# Tuning a minibinder against a PemK/MazF family toxin

Our target is a type II toxin-antitoxin system PemK/MazF family toxin from Chloroflexota.

Target sequence: MPPTMSGGRCMAYRRGEVVLVPFPFSDLSTTKVRPAIVVSNDACHQLEPDLLLAAITSNVSAATGSFDYLIQHWKEAGLRFSLALKPVLFTLDPQRVIHTIGVLHLTDLAEIDKRLKLALGLR

Starting binder: TEEYFDYLMNFLIELLEEAIVRKGQDRAEFEKSVRDANKSAGVWTEEEKEKVAQKVEALREKYFQ

Structure prediction before any mutation:
Amino acid sequence: MPPTMSGGRCMAYRRGEVVLVPFPFSDLSTTKVRPAIVVSNDACHQLEPDLLLAAITSNVSAATGSFDYLIQHWKEAGLRFSLALKPVLFTLDPQRVIHTIGVLHLTDLAEIDKRLKLALGLR
Amino acid sequence: TEEYFDYLMNFLIELLEEAIVRKGQDRAEFEKSVRDANKSAGVWTEEEKEKVAQKVEALREKYFQ
């Protein structure tokens, strides 16, 4: 599971893994660490140096028609409380991943696929 | 395991604070969010519960006292 010291760094992470990552938004003097989901697949990892991640957020708006998906099997995924996936994507150098904390249950990943397709306008 | 909890706790606290500051949650909405988060507390140790309670109380004092 740990990243290798040389080549194949993208291949250390697989789609559906839950990772802790730095998130240096507006205050570069303060590093914030957040969970995210690896959504790039193995073929992408063989060709691209960076991971594609989806953001995680609270479930405060689940009933409002949001594209957010409330993760059902959060305990098994390594999350310590109930959280939602937000279909907001970002890239990250795999060397910046702090920890892998779990893997999404396949049923949660399938629902996330649906939300990502909708958000991106894909069929 | 235990080393990941502090990161996830800090994330929870950030989300709670963002809802107050950016979304304008009032005290009742804040307390509901705290209760909702605590529905997951069964997987936390007693020490972890106390850390979360401490941080939540700090938010309560900062914004609603």
């Amino acid at each position: 599971m740990p990243p290798t010291m040389s080549g194949g760094r993208c291949m250390a992470y697989r789609r559906g893994e839950v990772v802790l990552v730095p998130f240096p938004f507006s205050d570069l003097s303060t590093t914030k660490v957040r969970p995210a989901i690896v959504v790039s697949n193995d073929a992408c990892h063989q060709l691209e140096p960076d991971l594609l991640l989806a953001a995680i957020t609270s479930n405060v708006s689940a009933a409002t028609g949001s594209f957010d998906y409330l993760i059902q099997h959060w305990k098994e995924a390594g999350l310590r409380f109930s959280l939602a996936l937000k279909p907001v994507l970002f890239t990250l150098d795999p060397q910046r991943v702090i920890h892998t904390i779990g893997v999404l249950h396949l049923t949660d990943l399938a629902e996330i696929d649906k939300r990502l397709k909708l958000a991106l306008g894909l069929r | 395991t235990e080393e990941y909890f502090d990161y996830l706790m800090n994330f929870l606290i950030e989300l709670l604070e963002e809802a107050i500051v950016r979304k304008g949650q009032d005290r009742a909405e804040f307390e509901k969010s705290v209760r909702d988060a605590n529905k997951s507390a069964g997987v936390w140790t007693e020490e972890e519960k106390e850390k979360v309670a401490q941080k939540v109380e700090a938010l309560r004092e900062k914004y609603f006292q």

Every structure and every effect on binding that we discuss is computed rather than measured.

## Step 1

We begin with four changes to the binder: phenylalanine 5 to tryptophan, tyrosine 7 to leucine, leucine 8 to arginine and leucine 15 to phenylalanine. Predicted binding is far weaker, so the starting design remains our baseline. No reliable complex emerges. Arginine may bury a charge where Leu8 meets the target's Pro35, Leu79 and Phe81, but we cannot single it out.

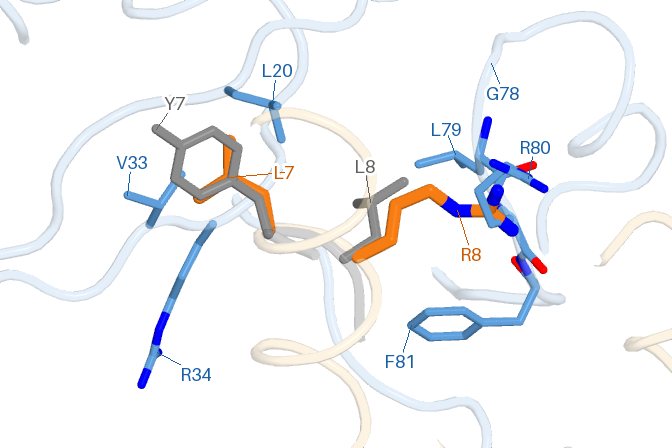
Leucine 8 to arginine and tyrosine 7 to leucine on the earlier pose, with old side chains gray, new ones orange, and target residues, including Val33 and Phe81, blue. Here and below, any dashes link polar atoms that lie close in one sampled model; the text follows the consensus of the predictions, so the two can differ.

## Step 2

In the first helix, we change phenylalanine 11 to valine. This is expected to hurt badly. The ring lies against the target's Arg34, Pro35, Ile56 and Leu83. Valine probably cannot span that surface, and the variant finds no convincing placement.

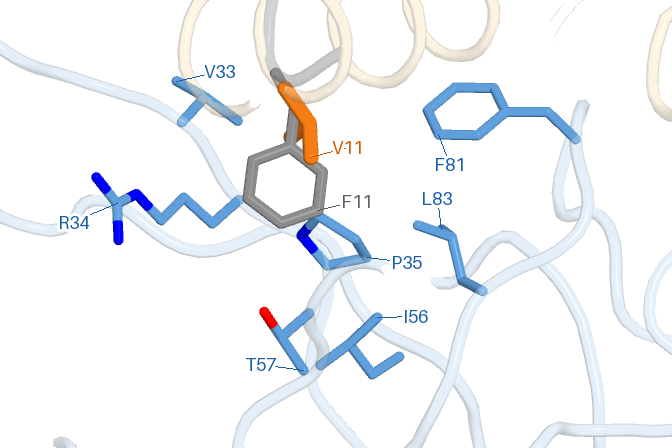
Phenylalanine 11 to valine, overlaid on the earlier pose near target Arg34, Pro35 and Ile56.

## Step 3

Now take glutamate 48 to lysine, in the third helix. The calculation strongly disfavors it. Glu48 forms a salt bridge with the target's Arg80, so reversing its charge plausibly turns attraction into repulsion. The binder's position becomes uncertain.

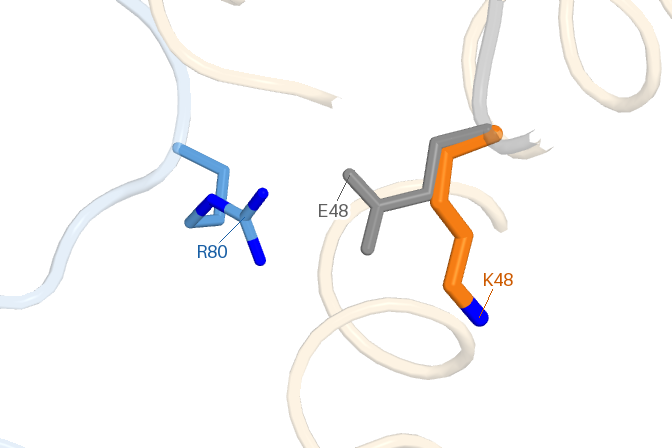
Glutamate 48 to lysine, overlaid on the earlier pose beside target Arg80.

## Step 4

Next is tryptophan 44 to tyrosine, in a loop. It is predicted to be very harmful, leaving no dependable pose. Trp44 rests on the target's Phe81 and hydrogen-bonds to the backbone of its Arg80. Tyrosine is also aromatic, but presumably has the wrong geometry to do both jobs.

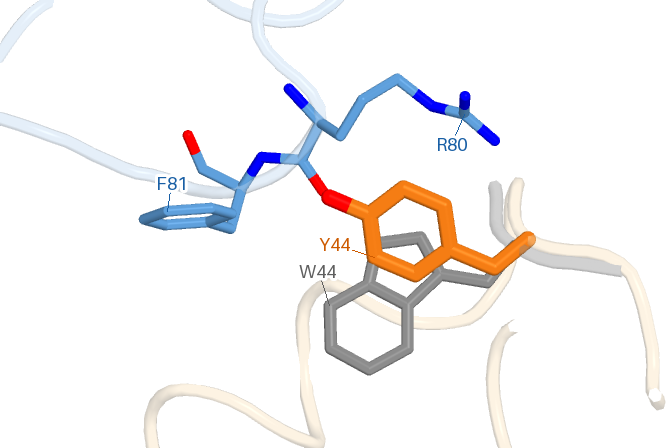
Tryptophan 44 to tyrosine, overlaid on the earlier pose near target Arg80 and Phe81.

## Step 5

Back in the first helix, we change leucine 8 to asparagine. Predicted binding is much weaker. Leu8 nestles among the target's Pro35, Leu79, Arg80, Phe81 and Ile101. We have no trustworthy new structure, but a polar amide would likely shed water here without gaining good partners.

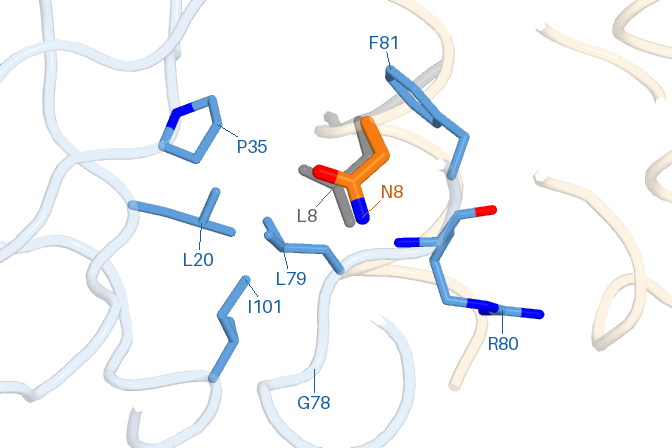
Leucine 8 to asparagine, overlaid on the earlier pose near target Pro35, Leu79 and Phe81.

## Step 6

What about leucine 15 to glutamate? It is expected to help greatly, and becomes the baseline. Leucine simply leans on the target's Thr57 and Ser58. Glutamate hydrogen-bonds to both, including the Ser58 backbone, and forms a salt bridge with target Arg34. Satisfying this polar patch apparently outweighs some packing lost by the binder's Leu8 and Phe11.

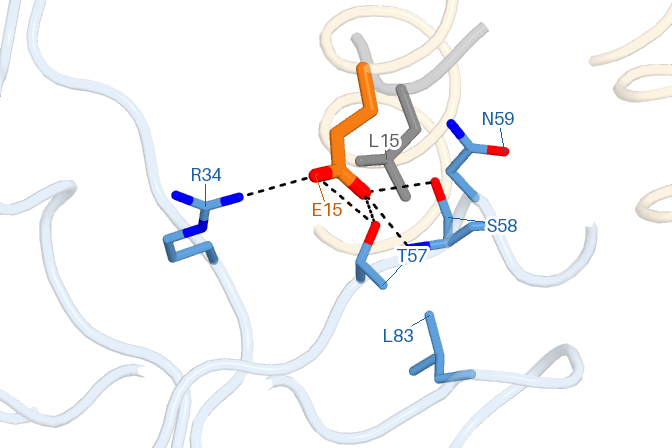
Leucine 15 to glutamate, with target Arg34, Thr57 and Ser58.

## Step 7

Here we combine tyrosine 4 to asparagine, isoleucine 13 to methionine, glutamate 14 to aspartate and glutamate 61 to arginine. The set is predicted to be harmless but no better, so we leave it behind. Asn4 hydrogen-bonds to target His99, where tyrosine packed, and Asp14 makes a salt bridge with target Lys32. Binder positions 13 and 61 make no lasting contact. New polar bonds, then, need not bring a net gain.

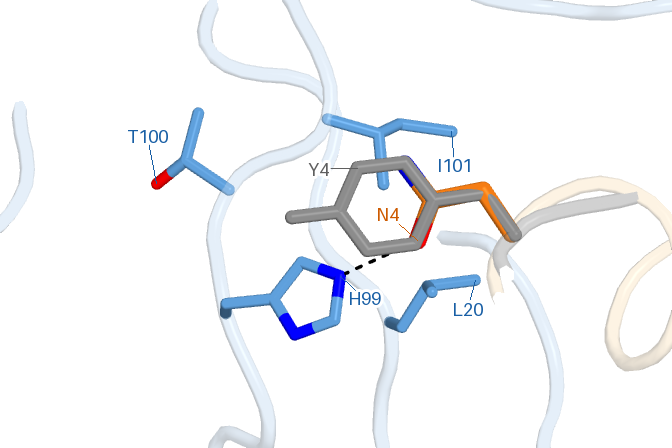
Tyrosine 4 to asparagine, with target His99 and Ile101.

## Step 8

Consider glutamate 15 to tyrosine, aspartate 36 to asparagine, serine 40 to leucine and valine 43 to tyrosine. Together they are heavily disfavored by the calculation, which cannot place the binder reliably. We lose the charge of Glu15 and add bulk to the second helix beside target Trp74; either could matter.

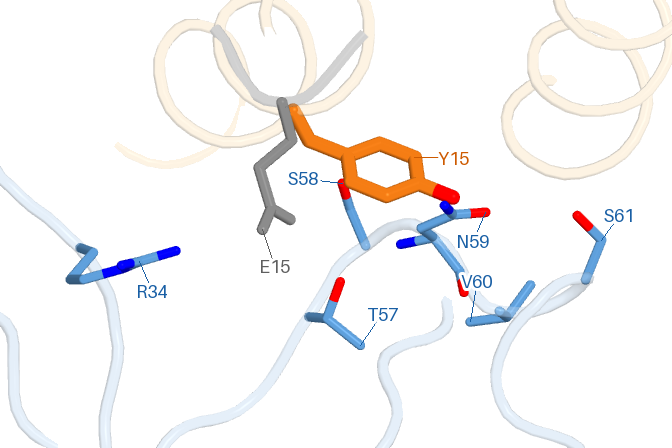
Glutamate 15 to tyrosine, overlaid on the earlier pose near target Arg34, Thr57 and Ser58.

## Step 9

We turn to tyrosine 4 to isoleucine. Predicted binding is about the same, and the baseline stays. Isoleucine keeps tyrosine's contacts with the target's His99 and Ile101 and also reaches its Leu20, suggesting that this site does not require a ring.

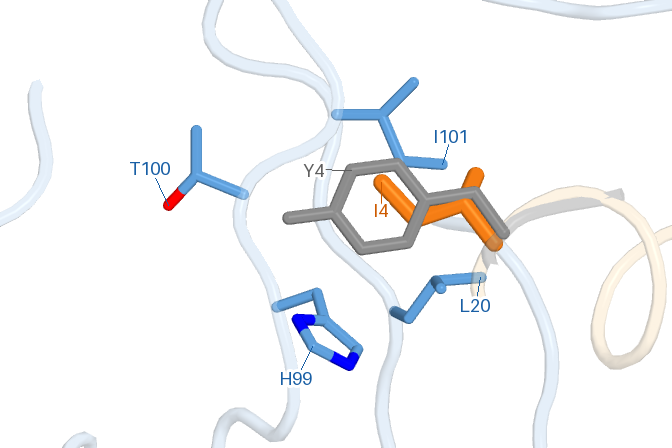
Tyrosine 4 to isoleucine, with target Leu20, His99 and Ile101.

## Step 10

Now we change leucine 12 to valine. This is predicted to be helpful, and we keep it. Valine still touches target Phe81 and adds target Ser58. The binder's Phe5 and Met9 now reach Phe81 too, and its Phe11 regains target Ile56. Perhaps the shorter side chain lets the helix settle more snugly.

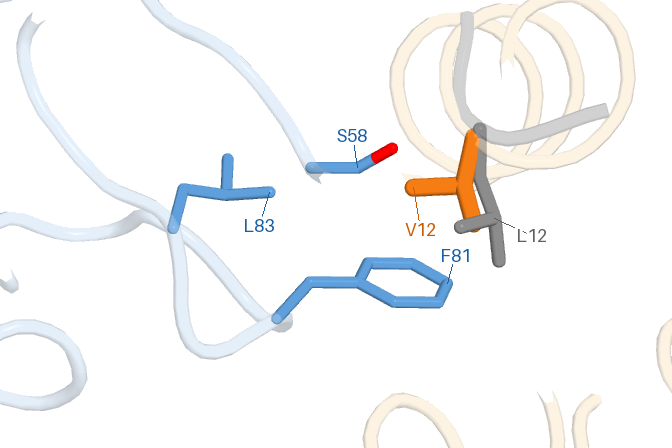
Leucine 12 to valine, with target Ser58 and Phe81.

## Step 11

This step joins tyrosine 4 to isoleucine, methionine 9 to leucine, glutamate 14 to aspartate and alanine 37 to isoleucine. Predicted binding is stronger, and all four enter the baseline. Ile4 adds target Leu20, and Asp14 turns simple contact with target Lys32 into a salt bridge. Leu9 stays on target Phe81, joined by Ile37, where alanine only grazed the ring. We cannot assign the gain to any one change.

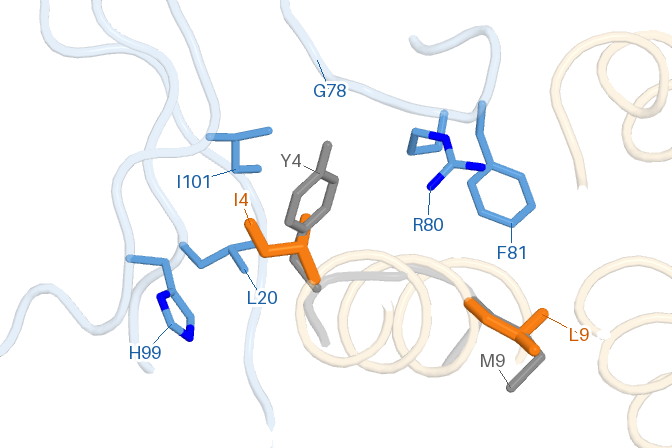
Tyrosine 4 to isoleucine and methionine 9 to leucine, with target Leu20, Phe81 and His99.

## Step 12

Next come isoleucine 4 to asparagine, phenylalanine 5 to histidine, leucine 9 to proline and aspartate 14 to threonine. They are expected to hurt severely, and no credible complex results. Proline tends to break helices, making it a suspect, but we also give up hydrophobic side chains and the charge that pairs with target Lys32.

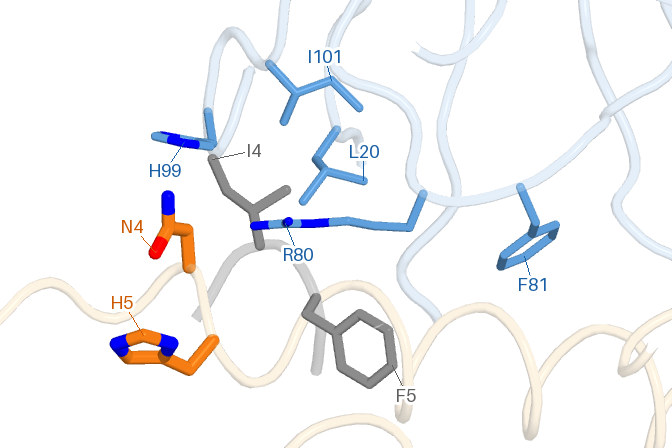
Isoleucine 4 to asparagine and phenylalanine 5 to histidine, with target Arg80, Phe81 and His99.

## Step 13

Near the binder's amino terminus, we change glutamate 3 to arginine. The calculation is indifferent, so Glu3 stays. Glutamate only brushes target His99 and arginine holds no steady contact, so charge here seems unimportant.

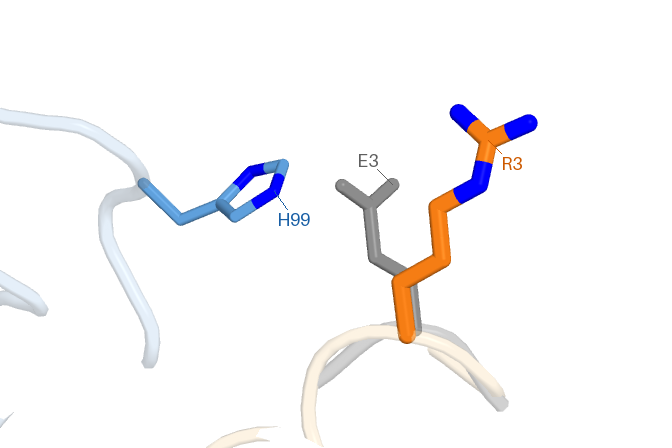
Glutamate 3 to arginine, with target His99.

## Step 14

At the same position, take glutamate 3 to tyrosine. Predicted binding is weaker. Tyrosine has no stable partner, so local contacts do not explain this. The binder shifts, however: its Leu9 and Ile37 leave target Phe81, and its Lys49 approaches the like-charged target Arg80, although its Glu46 gains a salt bridge there.

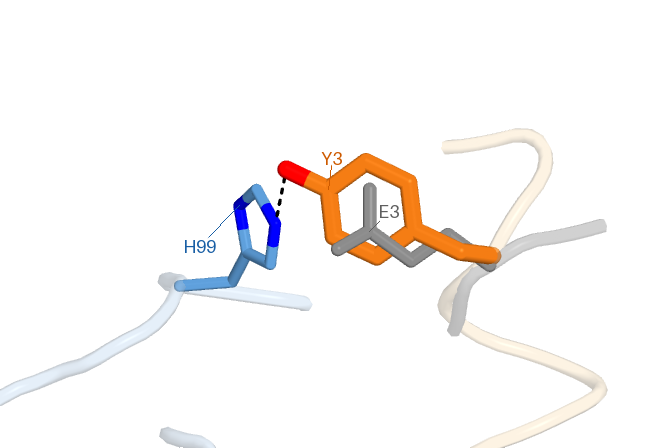
Glutamate 3 to tyrosine, with target His99.

## Step 15

Now we combine leucine 9 to lysine, phenylalanine 11 to tyrosine, aspartate 14 to serine and glutamate 15 to valine. The set is predicted to be very harmful, with no clear binding pose. The acids that pair with target Lys32 and Arg34 disappear, and two packing positions become more polar. Any of these may contribute.

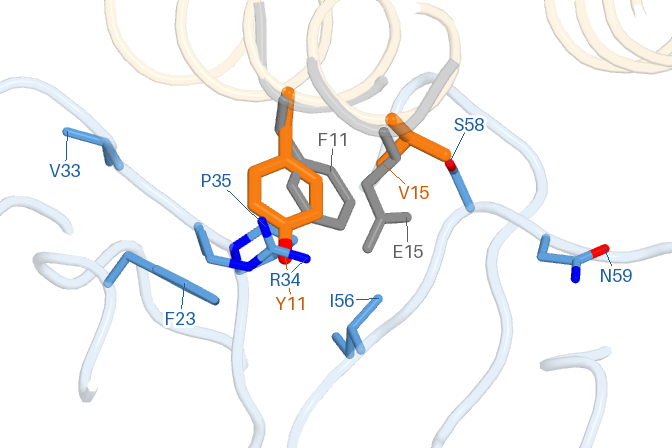
Phenylalanine 11 to tyrosine and glutamate 15 to valine, overlaid on the earlier pose near target Arg34, Pro35 and Ser58.

## Step 16

What about phenylalanine 5 to alanine? It is expected to hurt. The ring covers the target's Arg80 and Phe81, whereas alanine scarcely reaches Arg80. Lost packing is the likely cost.

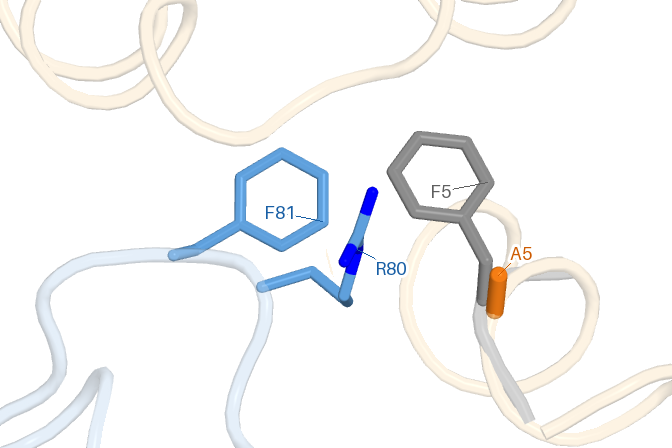
Phenylalanine 5 to alanine, with target Arg80 and Phe81.

## Step 17

In the second helix, we change valine 43 to aspartate. The calculation disfavors it. Val43 sits against the target's Trp74, Lys75 and Arg80, and its backbone hydrogen-bonds to that arginine. Aspartate keeps none of this, and the binder's Asp14 loses its salt bridge too. Despite the positive charges nearby, this spot seems to prefer a nonpolar group.

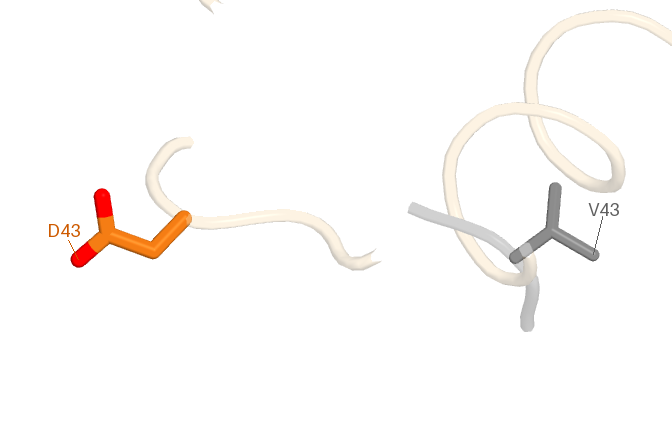
Valine 43 to aspartate, with the old binder overlaid on the new pose and no target residue near enough to draw.

## Step 18

Consider arginine 22 to glutamate, glutamate 31 to arginine, glutamine 54 to arginine and glutamate 61 to arginine. Predicted binding is far weaker. None of these positions steadily touches the target before or after, so the cause is unclear. The binder does move, taking Phe5 and Ile37 off target Phe81; altered charge across its helices may be involved.

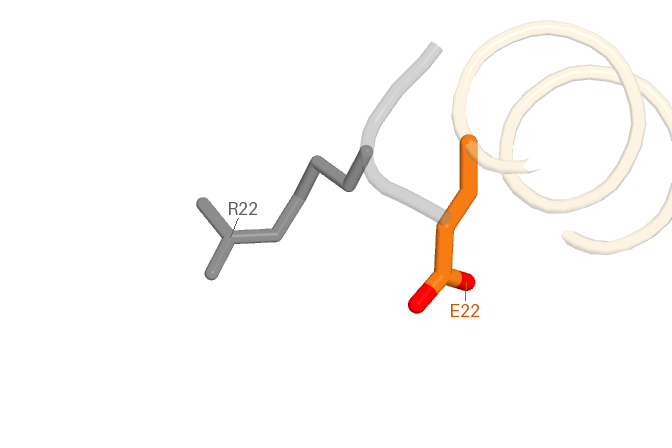
Arginine 22 to glutamate, with no target residue near enough to draw.

## Step 19

We change serine 40 to asparagine, in the second helix. This is predicted to be harmful. Serine fits against the target's Trp74 and Phe81 and hydrogen-bonds to the backbone of its Ser82. Asparagine retains only Trp74, probably because it is too large for that arrangement.

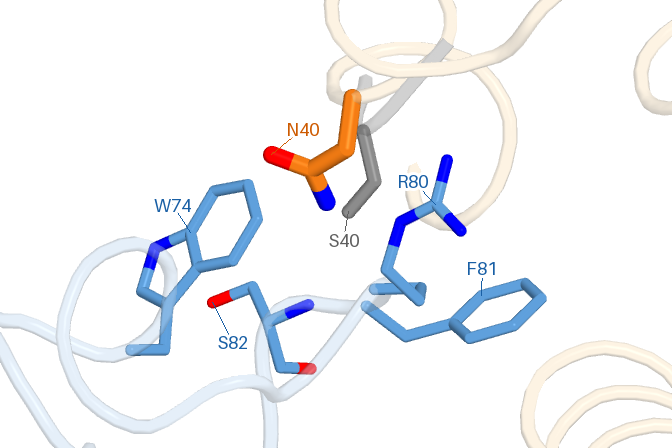
Serine 40 to asparagine, with target Trp74, Phe81 and Ser82.

## What the predictions favor

Our best design is the baseline from step 11, with predicted binding far stronger than at the start. It carries forward Ile4, Leu9, Val12, Asp14, Glu15 and Ile37.

Final binder: TEEIFDYLLNFVIDELEEAIVRKGQDRAEFEKSVRDINKSAGVWTEEEKEKVAQKVEALREKYFQ

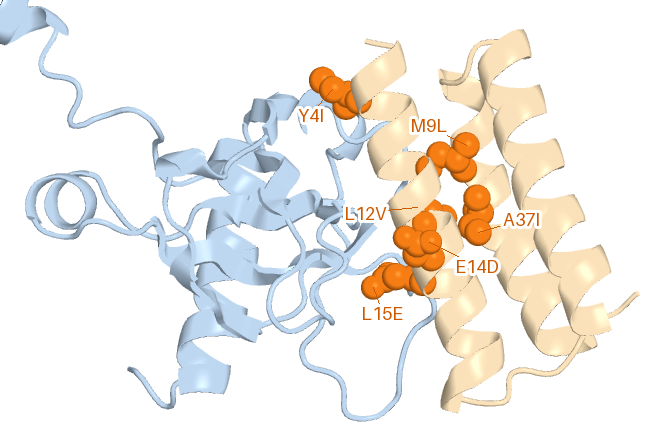
The final complex, with the target pale blue, the binder pale orange and side chains that differ from the start as orange spheres.

So what does this target want? The predictions favor a hydrophobic face on the binder's first helix. Phe5, Leu8, Leu9 and a compact Val12 gather around target Phe81, joined by Ile37 from the second helix, while Phe11 covers target Pro35 and Ile56. Ile4 and Tyr7 meet target Leu20 and His99, though position 4 is tolerant.

Around that face, they favor acids opposite the target's basic residues: Glu15 for Arg34 and the neighboring hydroxyls, Glu48 for Arg80 and, less certainly, Asp14 for Lys32. They also favor a small Ser40, a nonpolar Val43 and the indole of Trp44, each combining packing with a hydrogen bond.

They disfavor shrinking the binder's Phe5 or Phe11, putting polar groups at positions 8 or 43, enlarging Ser40 and reversing the charge of Glu48. Even away from the interface, changing several charges at once can sharply weaken predicted binding.